The target was an HTH cro/C1-type domain-containing protein from Bacillota, and the sequence used may represent one domain of it. The binding site lay mainly along a helical stretch near its C terminus, with a contribution from an earlier helix. The binder was an antibody Fv, with VH and VL each numbered sequentially along the chain shown. All structures and binding outcomes described here were predicted by computation, and none was measured in an assay.

Target sequence: MIKKNTDIRKAAKDSGVFLWEIADKLGVSEPTVNRYLRKEMSDNQKAKFFAAIEQVKLEHQAETAND

Starting design: VH: QVQLPESGPRLVKPSETLSLTCSVSGESISTSNIAWTWIRQHPGKGLEWIGNIYNSGTTNYSPSLKTRLTISIDTSKNQFYLRLNSATAADTAVYYCARAFSLPLSSGNTYWTLWVWGQGTTVTVSS VL: DIVMTQSPLSLPVTPGEPASISCRSSQSLSEGNDSGFLDWYLQKPGQSPQLLIYLVDVRSSGVPDRFSGSGSGTYFTLKISRVEAEDVGVYYCMQSIQLPLTFGQGTKVEIK

The two are predicted to dock like this:
């Protein structure tokens, strides 16, 4: 199977970020995120996903620091 | 928590070099996908992007300042620097360093967003 | 250089009422039907700027949902559905795709 948006999928995996967390940041449902990932996204859409991943990653770091 | 305190002389004489340091804490300056950025804000006016530098040493400079501007980085000290030669009164401003998330795009452009800002330092160019 | 023009430059508001700030770019910041490469920053009194909304309509962490962004092409809007006292400050749009990065002039939001 050929997956689309492999750059986004790798970034999420490497950062420990789940698709539902991306969905939460973007204000959409998780099924909508899965739908976006089925077709190669434009630069603008990819930028939103990469930025959302970075925000979630920073939040995970803040949560860990508070523990 | 990433913090970006700026430091350097607050008073600079005309024709001399304006020099500032941004000390990065809470994160390595060698972090990939980050453009370490200088921005300034003139008294009672808006914001002006000055330039940035990557951990590789690659720089981008504002065309209006390029001939006088040097941005450099020292990864061992976790710091990056601003030098602006031949200072004039027009260079009086609050100077901010910032951490920009940097994303190269398939179009060939790069997207930058200024995620974390320093507290700012006021530099006055005056006799 | 892409010129960013904000309107209004001064916006006195009454708490509890809506506010709207517009930002116009001299060139399109969008691809096709996508929203675009436009960020909003807020500088509260005595503070450095902080990222409020990125890529037109995505709120940064901790930003209340009374803030929303919209727009495409050359015209973008930031809306505050009900202004609170803590929302005072200067709002800047910035185009985030072409060097030099350029900001609007700022919109000062203050309580009447």
């Amino acid at each position: 199977m050929i997956k689309k948006n492999t750059d986004i999928r790798k970034a999420a995996k490497d950062s420990g970020v789940f698709l539902w967390e991306i969905a939460d940041k973007l204000g959409v449902s998780e099924p909508t995120v899965n739908r976006y990932l089925r077709k190669e996204m434009s630069d603008n859409q990819k930028a939103k996903f990469f930025a959302a991943i970075e925000q979630v990653k920073l939040e995970h770091q803040a949560e860990t620091a508070n523990d | 928590q990433v913090q970006l305190p700026e430091s350097g002389p607050r008073l600079v004489k005309p024709s001399e070099t304006l020099s500032l340091t941004c000390s990065v804490s809470g994160e390595s300056i060698s972090t990939s996908n980050i453009a370490w950025t200088w921005i300034r804000q003139h008294p009672g006016k808006g914001l002006e992007w000055i330039g940035n530098i990557y951990n590789s040493g690659t720089t981008n400079y504002s065309p209006s300042l390029k001939t006088r501007l040097t941005i450099s980085i020292d990864t061992s000290k976790n710091q990056f620097y601003l030098r602006l030669n031949s200072a004039t009164a027009a260079d009086t401003a609050v100077y901010y360093c910032a951490r920009a998330f940097s994303l190269p795009l398939s179009s060939g452009n790069t997207y930058w967003t200024l995620w974390v800002w320093g507290q700012g330092t006021t530099v006055t160019v005056s006799s | 250089d892409i010129v960013m023009t904000q309107s209004p430059l001064s916006l006195p508001v009454t708490p509890g009422e809506p506010a709207s700030i517009s930002c116009r770019s001299s060139q399109s910041l969008s691809e096709g039907n996508d929203s675009g490469f436009l960020d909003w920053y807020l500088q509260k009194p005595g503070q450095s700027p902080q990222l409020l909304i990125y890529l037109v309509d995505v709120r940064s962490s901790g930003v209340p949902d009374r803030f929303s962004g919209s727009g495409s092409g050359t015209y973008f809007t930031l809306k505050i559905s009900r202004v609170e006292a803590e929302d005072v400050g200067v709002y800047y749009c910035m185009q985030s795709i072409q060097l030099p990065l350029t900001f609007g002039q700022g919109t000062k939001v203050e309580i009447k």

Along the site, the target presented polar Asp43 and Asn44, a nonpolar patch formed by Ala47, Phe50 and Ala51 with Lys48 alongside, and then Glu54, Gln55, Leu58 and Glu59. The starting design, which served as the first working design, met this surface with CDR-H3 of VH and with CDR-L1, CDR-L2 and an adjoining framework residue of VL.

## Variant 1: VH L105N

Bearing the VH L105N substitution, the binder was predicted to bind the target less strongly. Leu105, in CDR-H3, had packed against target Asp43. Asparagine still lay against that residue, but its amide made no hydrogen bond to it. Nearby, VH Ser107 lost its backbone hydrogen bond to Asp43, and VH Tyr111 lost contact with target Ala47. New hydrogen bonds from VL Arg59 and Ser61 to target Gln55 evidently did not compensate. The leucine may have helped to seat the loop, and it was retained.

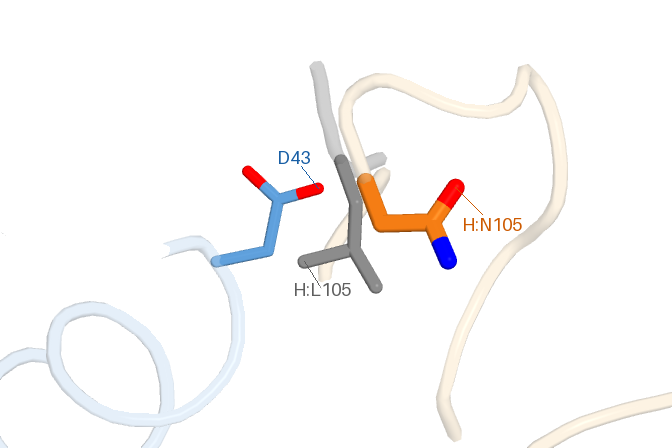
VH L105N beside target Asp43, with the old side chain in gray, the new one in orange and target residues in blue. Throughout, dashed lines are the polar contacts of just the one model drawn; the text counts only contacts that most of the models share.

## Variant 2: VH S106G

Introducing S106G into VH left the predicted affinity about the same. Ser106, also in CDR-H3, had hydrogen-bonded to target Asp43 through both its backbone and its hydroxyl. Glycine kept only the backbone bond. The hydroxyl therefore seemed to add little, as is common when water can satisfy the same polar groups. The working design kept its serine.

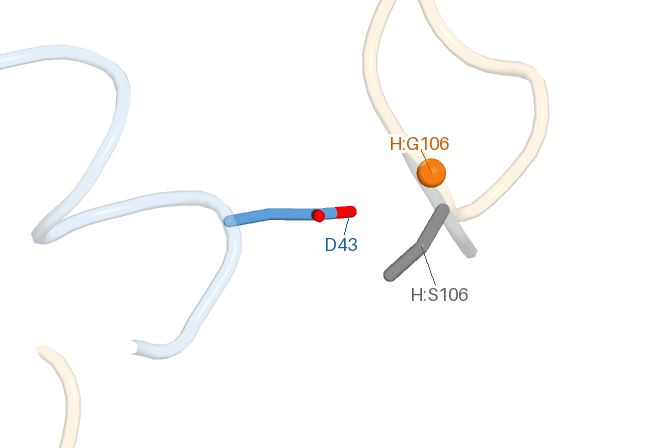
The VH S106G change next to target Asp43.

## Variant 3: VL V58W

The binder with VL V58W was a weaker predicted hit than the working design. Val58, in CDR-L2, had rested against target Leu26 and Lys48, and the much larger tryptophan reached no new partner. Meanwhile, VL Ser35 lost its hydrogen bond to Lys48, and VH Arg99 came near the like charge of target Lys57, although VL Ser61 gained a backbone hydrogen bond to target Gln55. The indole may have been accommodated only by an unfavorable shift of the interface. Valine stayed.

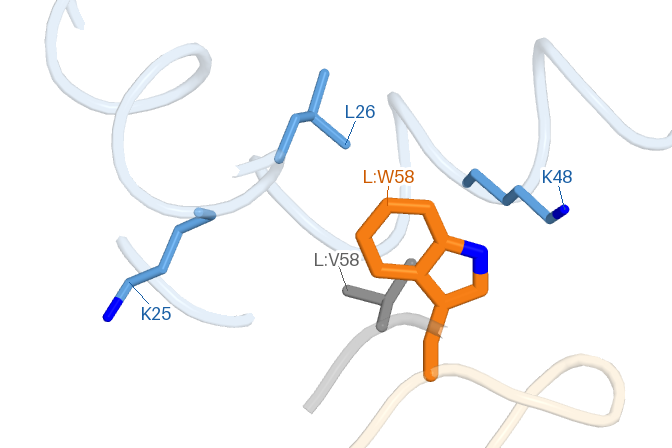
VL V58W with target Lys25, Leu26 and Lys48.

## Variant 4: VL F37Y

With the VL F37Y substitution, the binder was expected to bind more strongly. Phe37, in CDR-L1, had packed against target Asp43 and Asn44. Tyrosine gave up the Asp43 contact but stayed against Asn44 and formed a hydrogen bond to its backbone. Elsewhere, VL Ser61 gained a hydrogen bond to target Gln55, while VH Tyr111 drew away from target Ala47. The likely advantage was that the ring held the added hydroxyl in position beside a main-chain partner. This variant became the working design.

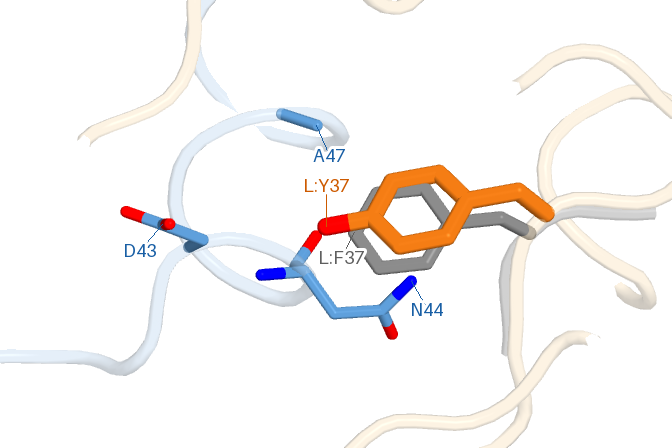
VL F37Y alongside target Asp43, Asn44 and Ala47.

## Variant 5: VL L55E

Introducing L55E into VL sharply decreased the predicted affinity. Leu55, in CDR-L2, had packed against target Ala47 and Lys48. With glutamate there, the complex could not be modelled reliably, so no new contacts could be assigned. A nearby lysine might seem to invite an acidic partner, but Lys48 already had one in VL Asp57. Leucine had probably been covering a nonpolar surface, the alanine methyl group and the hydrocarbon stem of the lysine, where a carboxylate would be costly to bury. The change was discarded.

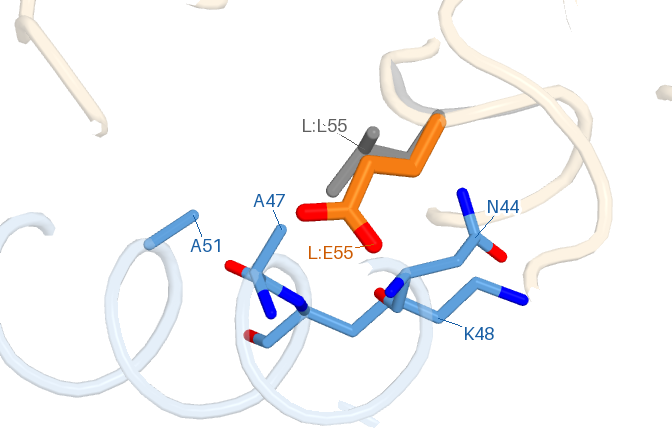
VL L55E, laid onto the earlier design's pose, with target Asn44, Ala47, Lys48 and Ala51.

## Variant 6: VL Y37L

The binder carrying VL Y37L was a weaker hit than the working design in the predictions. Leucine made no consistent contact with the target, forfeiting both the packing and the hydrogen bond that tyrosine had made with Asn44. The adjacent VL Gly36 also lost its backbone hydrogen bond to Asn44, and VL Ser61 no longer packed against target Gln55. Hydrophobicity alone was apparently insufficient without the reach and flat face of a ring. Tyr37 was kept.

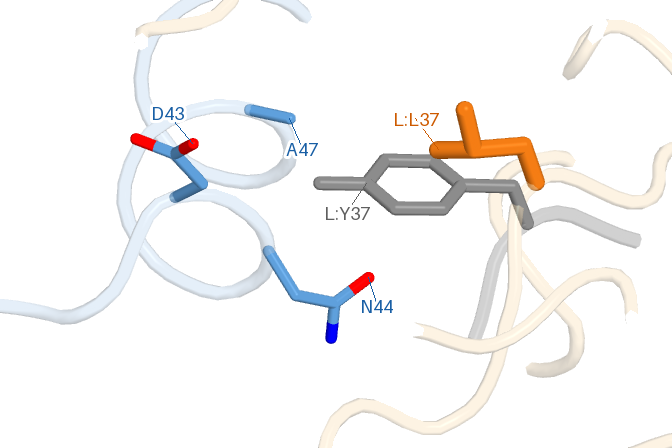
VL Y37L near target Asp43, Asn44 and Ala47.

## Variant 7: VL L55Y

Bearing VL L55Y, the binder was predicted to bind far less strongly. As with glutamate, no dependable binding arrangement emerged to replace the packing of leucine on target Ala47 and Lys48. Because tyrosine is uncharged, charge could not account for both results. Its long, rigid ring and polar tip may have fitted poorly into a space suited to a compact aliphatic group. Leucine remained in place.

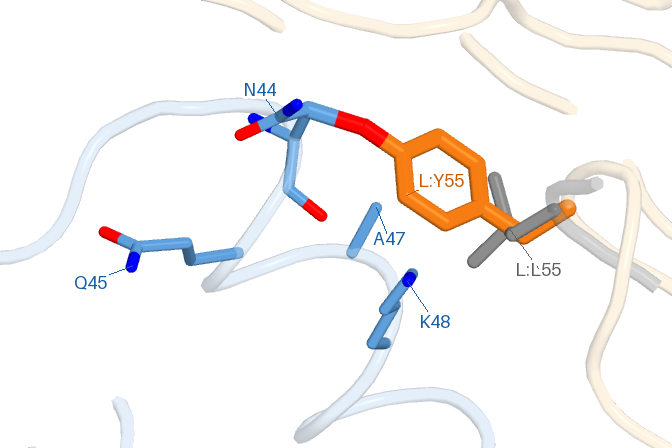
VL L55Y with target Asn44, Gln45, Ala47 and Lys48.

## Variant 8: VL L55R

Placing L55R in VL greatly decreased the computed affinity, and the position of the binder on the target was again uncertain. Arginine would have brought a long, positively charged side chain to the spot where leucine met target Ala47 and Lys48. Acidic, aromatic and basic replacements had now all fared badly, which suggested a need for both the modest size and the nonpolar character of leucine. The working design was unchanged.

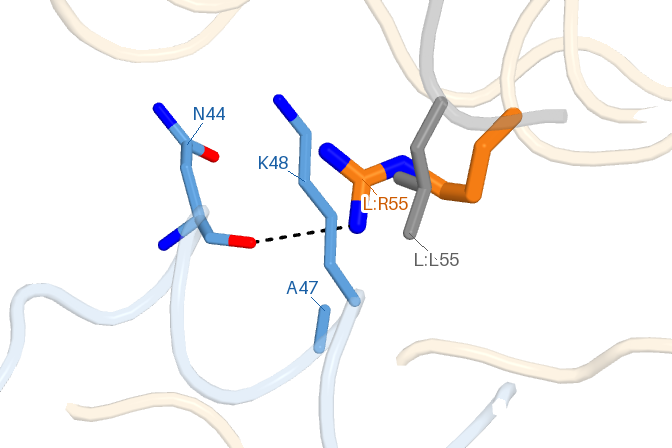
VL L55R with target Asn44, Ala47 and Lys48.

## Variant 9: VL Y54M

The binder with VL Y54M was predicted to be a hit comparable to the working design. Tyr54, the framework residue just before CDR-L2, had been packing on target Ala51, and methionine touched both Ala51 and Gln55. In exchange, VH Phe101 lost contact with Ala51, and VL Ser61 traded its packing on Gln55 for a backbone hydrogen bond. A flexible nonpolar chain seemed to cover this surface about as well as a ring. The change was not carried forward.

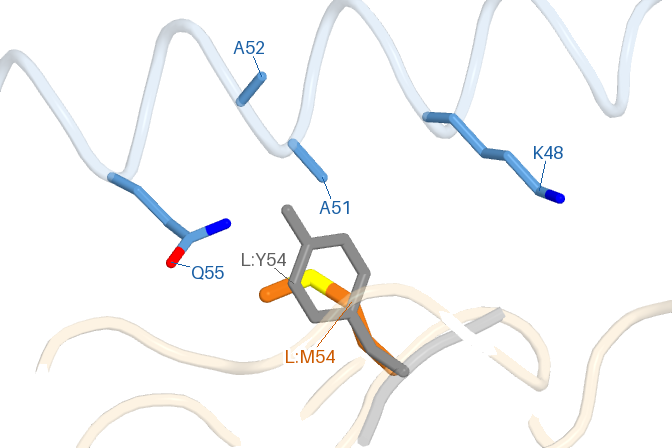
VL Y54M near target Lys48, Ala51, Ala52 and Gln55.

## Variant 10: VH R99H

Bearing the VH R99H substitution, the binder was expected to bind with roughly unchanged strength. Arg99, at the base of CDR-H3, had formed a salt bridge with target Glu54, whereas the shorter histidine only grazed target Leu58. VH Tyr111 regained contact with target Ala47, while VL Val58 left target Leu26 and VL Ser61 left target Gln55. The salt bridge may have been worth little overall, since charged groups must shed water to pair. Arginine was retained.

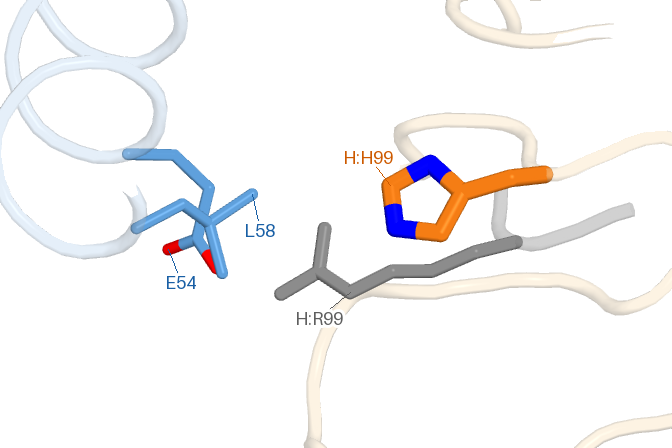
VH R99H with target Glu54 and Leu58.

## Variant 11: VH W112Y

Introducing W112Y into VH increased the predicted affinity. Neither tryptophan nor tyrosine at this CDR-H3 position touched the target consistently, so direct contacts did not explain the gain. Around it, VH Tyr111 came to rest on target Ala47, VL Tyr54 packed against target Gln55, and VL Arg59 made a backbone hydrogen bond to Gln55. VH Phe101 lost its packing on target Ala51, as did VL Ser61 on Gln55. The smaller ring may have let the loop settle differently. This variant, which also carried VL F37Y, became the working design.

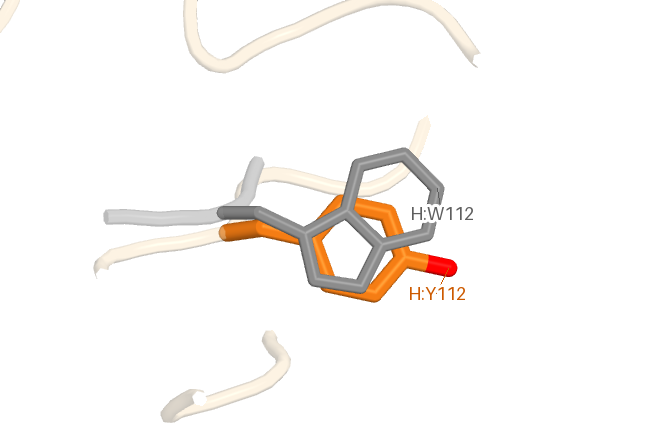
The VH W112Y change, with no target residue close enough to be drawn.

## Variant 12: VL D34Y

With VL D34Y, the binder was a comparable hit to the working design by computation. Asp34, in CDR-L1, had been packing on target Asn44. Tyrosine spread across target Ser42, Asn44 and Gln45 and hydrogen-bonded to Gln45. VL Glu31 also gained packing on target Asp43 and Asn44, along with a hydrogen bond to the Asn44 backbone. The broader footprint brought no clear benefit, perhaps because contacts on this polar rim merely replaced those with water. Aspartate stayed.

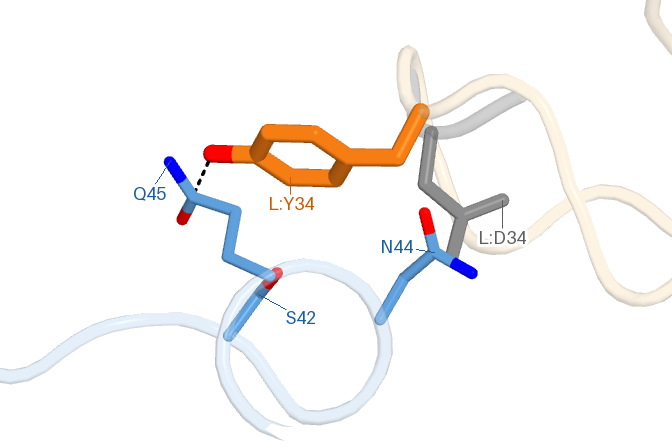
VL D34Y against target Ser42, Asn44 and Gln45.

## Variant 13: VH W115M

Bearing VH W115M, the binder was predicted to bind the target more strongly. Trp115, near the end of CDR-H3, had packed against target Ala51, Glu54, Gln55 and Leu58, and methionine kept all of these partners. In addition, VH Arg99 and Val116 now reached Leu58, and VH Phe101 returned to Ala51. On the VL side, Tyr54 and Arg59 lost hydrogen bonds to Gln55, and Ser61 lost its packing on target Glu59. The slimmer, more flexible side chain probably allowed its neighbors to close in on the nonpolar face of the helix. The change joined the working design.

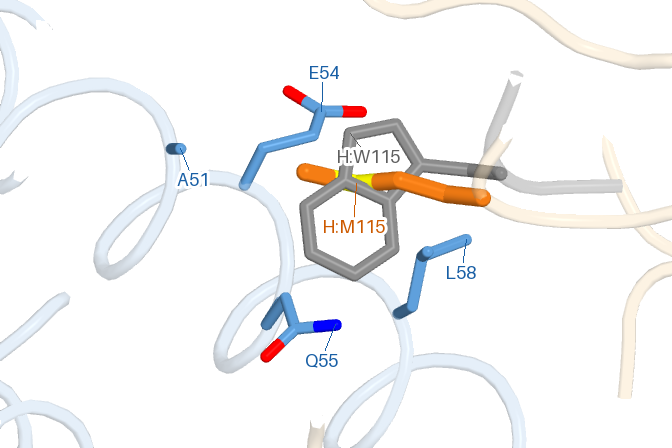
VH W115M against target Ala51, Glu54, Gln55 and Leu58.

## Variant 14: VL Y37N

Introducing Y37N into VL decreased the modelled affinity. The packing and hydrogen bond between tyrosine and target Asn44 disappeared, asparagine found no lasting contact of its own, and VH Tyr111 slipped away from target Ala47. Asparagine can form hydrogen bonds, but it was presumably too short to do so here. Together with the leucine result, this suggested that a ring was needed to span the gap. Tyrosine was again retained.

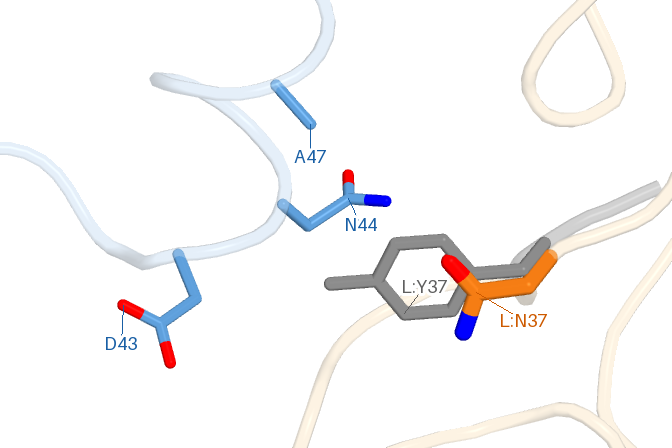
VL Y37N near target Asp43, Asn44 and Ala47.

## Variant 15: VL E31R

The binder with VL E31R was predicted to be about as strong a hit as the working design. Glu31, in CDR-L1, had sat close to the like charge of target Asp43. Arginine removed that pairing but formed no salt bridge or other persistent contact. The original repulsion may have been mild and screened by solvent, leaving little to recover. The change was not adopted.

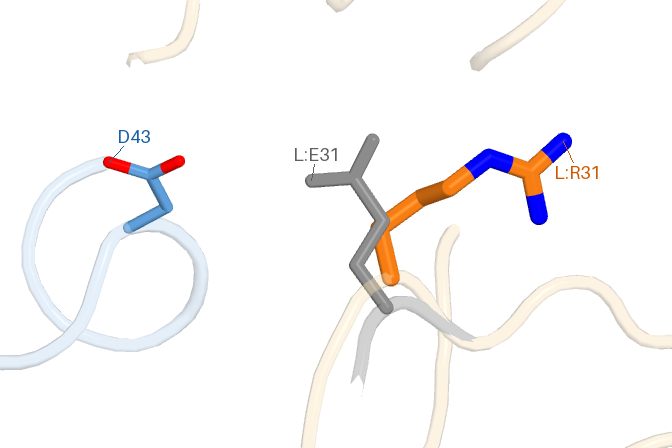
The VL E31R change near target Asp43.

## The final design

The best design overall was variant 13, which combined VL F37Y, VH W112Y and VH W115M. It was predicted to bind far more strongly than the starting design, and its interface was modelled with confidence.

Final design: VH: QVQLPESGPRLVKPSETLSLTCSVSGESISTSNIAWTWIRQHPGKGLEWIGNIYNSGTTNYSPSLKTRLTISIDTSKNQFYLRLNSATAADTAVYYCARAFSLPLSSGNTYYTLMVWGQGTTVTVSS VL: DIVMTQSPLSLPVTPGEPASISCRSSQSLSEGNDSGYLDWYLQKPGQSPQLLIYLVDVRSSGVPDRFSGSGSGTYFTLKISRVEAEDVGVYYCMQSIQLPLTFGQGTKVEIK

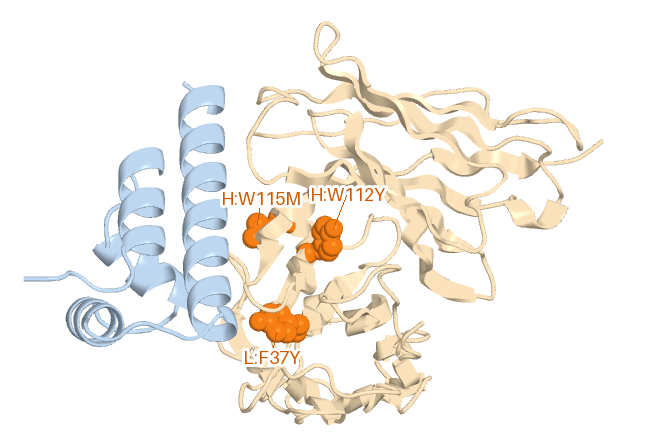
The whole final complex, with the target in pale blue, the binder in pale orange and the side chains that differ from the start as orange spheres.

## What the target wants from a binder

The predictions favored close nonpolar packing along the target helix, supported by a well-placed hydrogen bond near its start. The most sensitive position tested was VL 55, where leucine covered target Ala47 and Lys48. At VL 37, tyrosine was preferred, offering a ring to pack on target Asn44 and a hydroxyl to reach its backbone. At VH 115, flexible methionine was favored over tryptophan against target Ala51, Glu54, Gln55 and Leu58. Leucine at VH 105 and valine at VL 58 were worth keeping, and tyrosine was favored at VH 112, apparently indirectly. VH Phe101 and Leu103 on the nonpolar patch, the salt bridge from VL Asp57 to target Lys48, and the hydrogen bonds from VL Ser60 and Ser61 to target Gln55 were also part of the final interface, but those residues were never varied.

The changes tried at VH 99 and 106 and at VL 31, 34 and 54 made little predicted difference, so extra rim contacts or a reversed charge did not guarantee a gain. The predictions argued against charged or bulky side chains at VL 55, shorter nonaromatic ones at VL 37, tryptophan at VL 58 and asparagine at VH 105.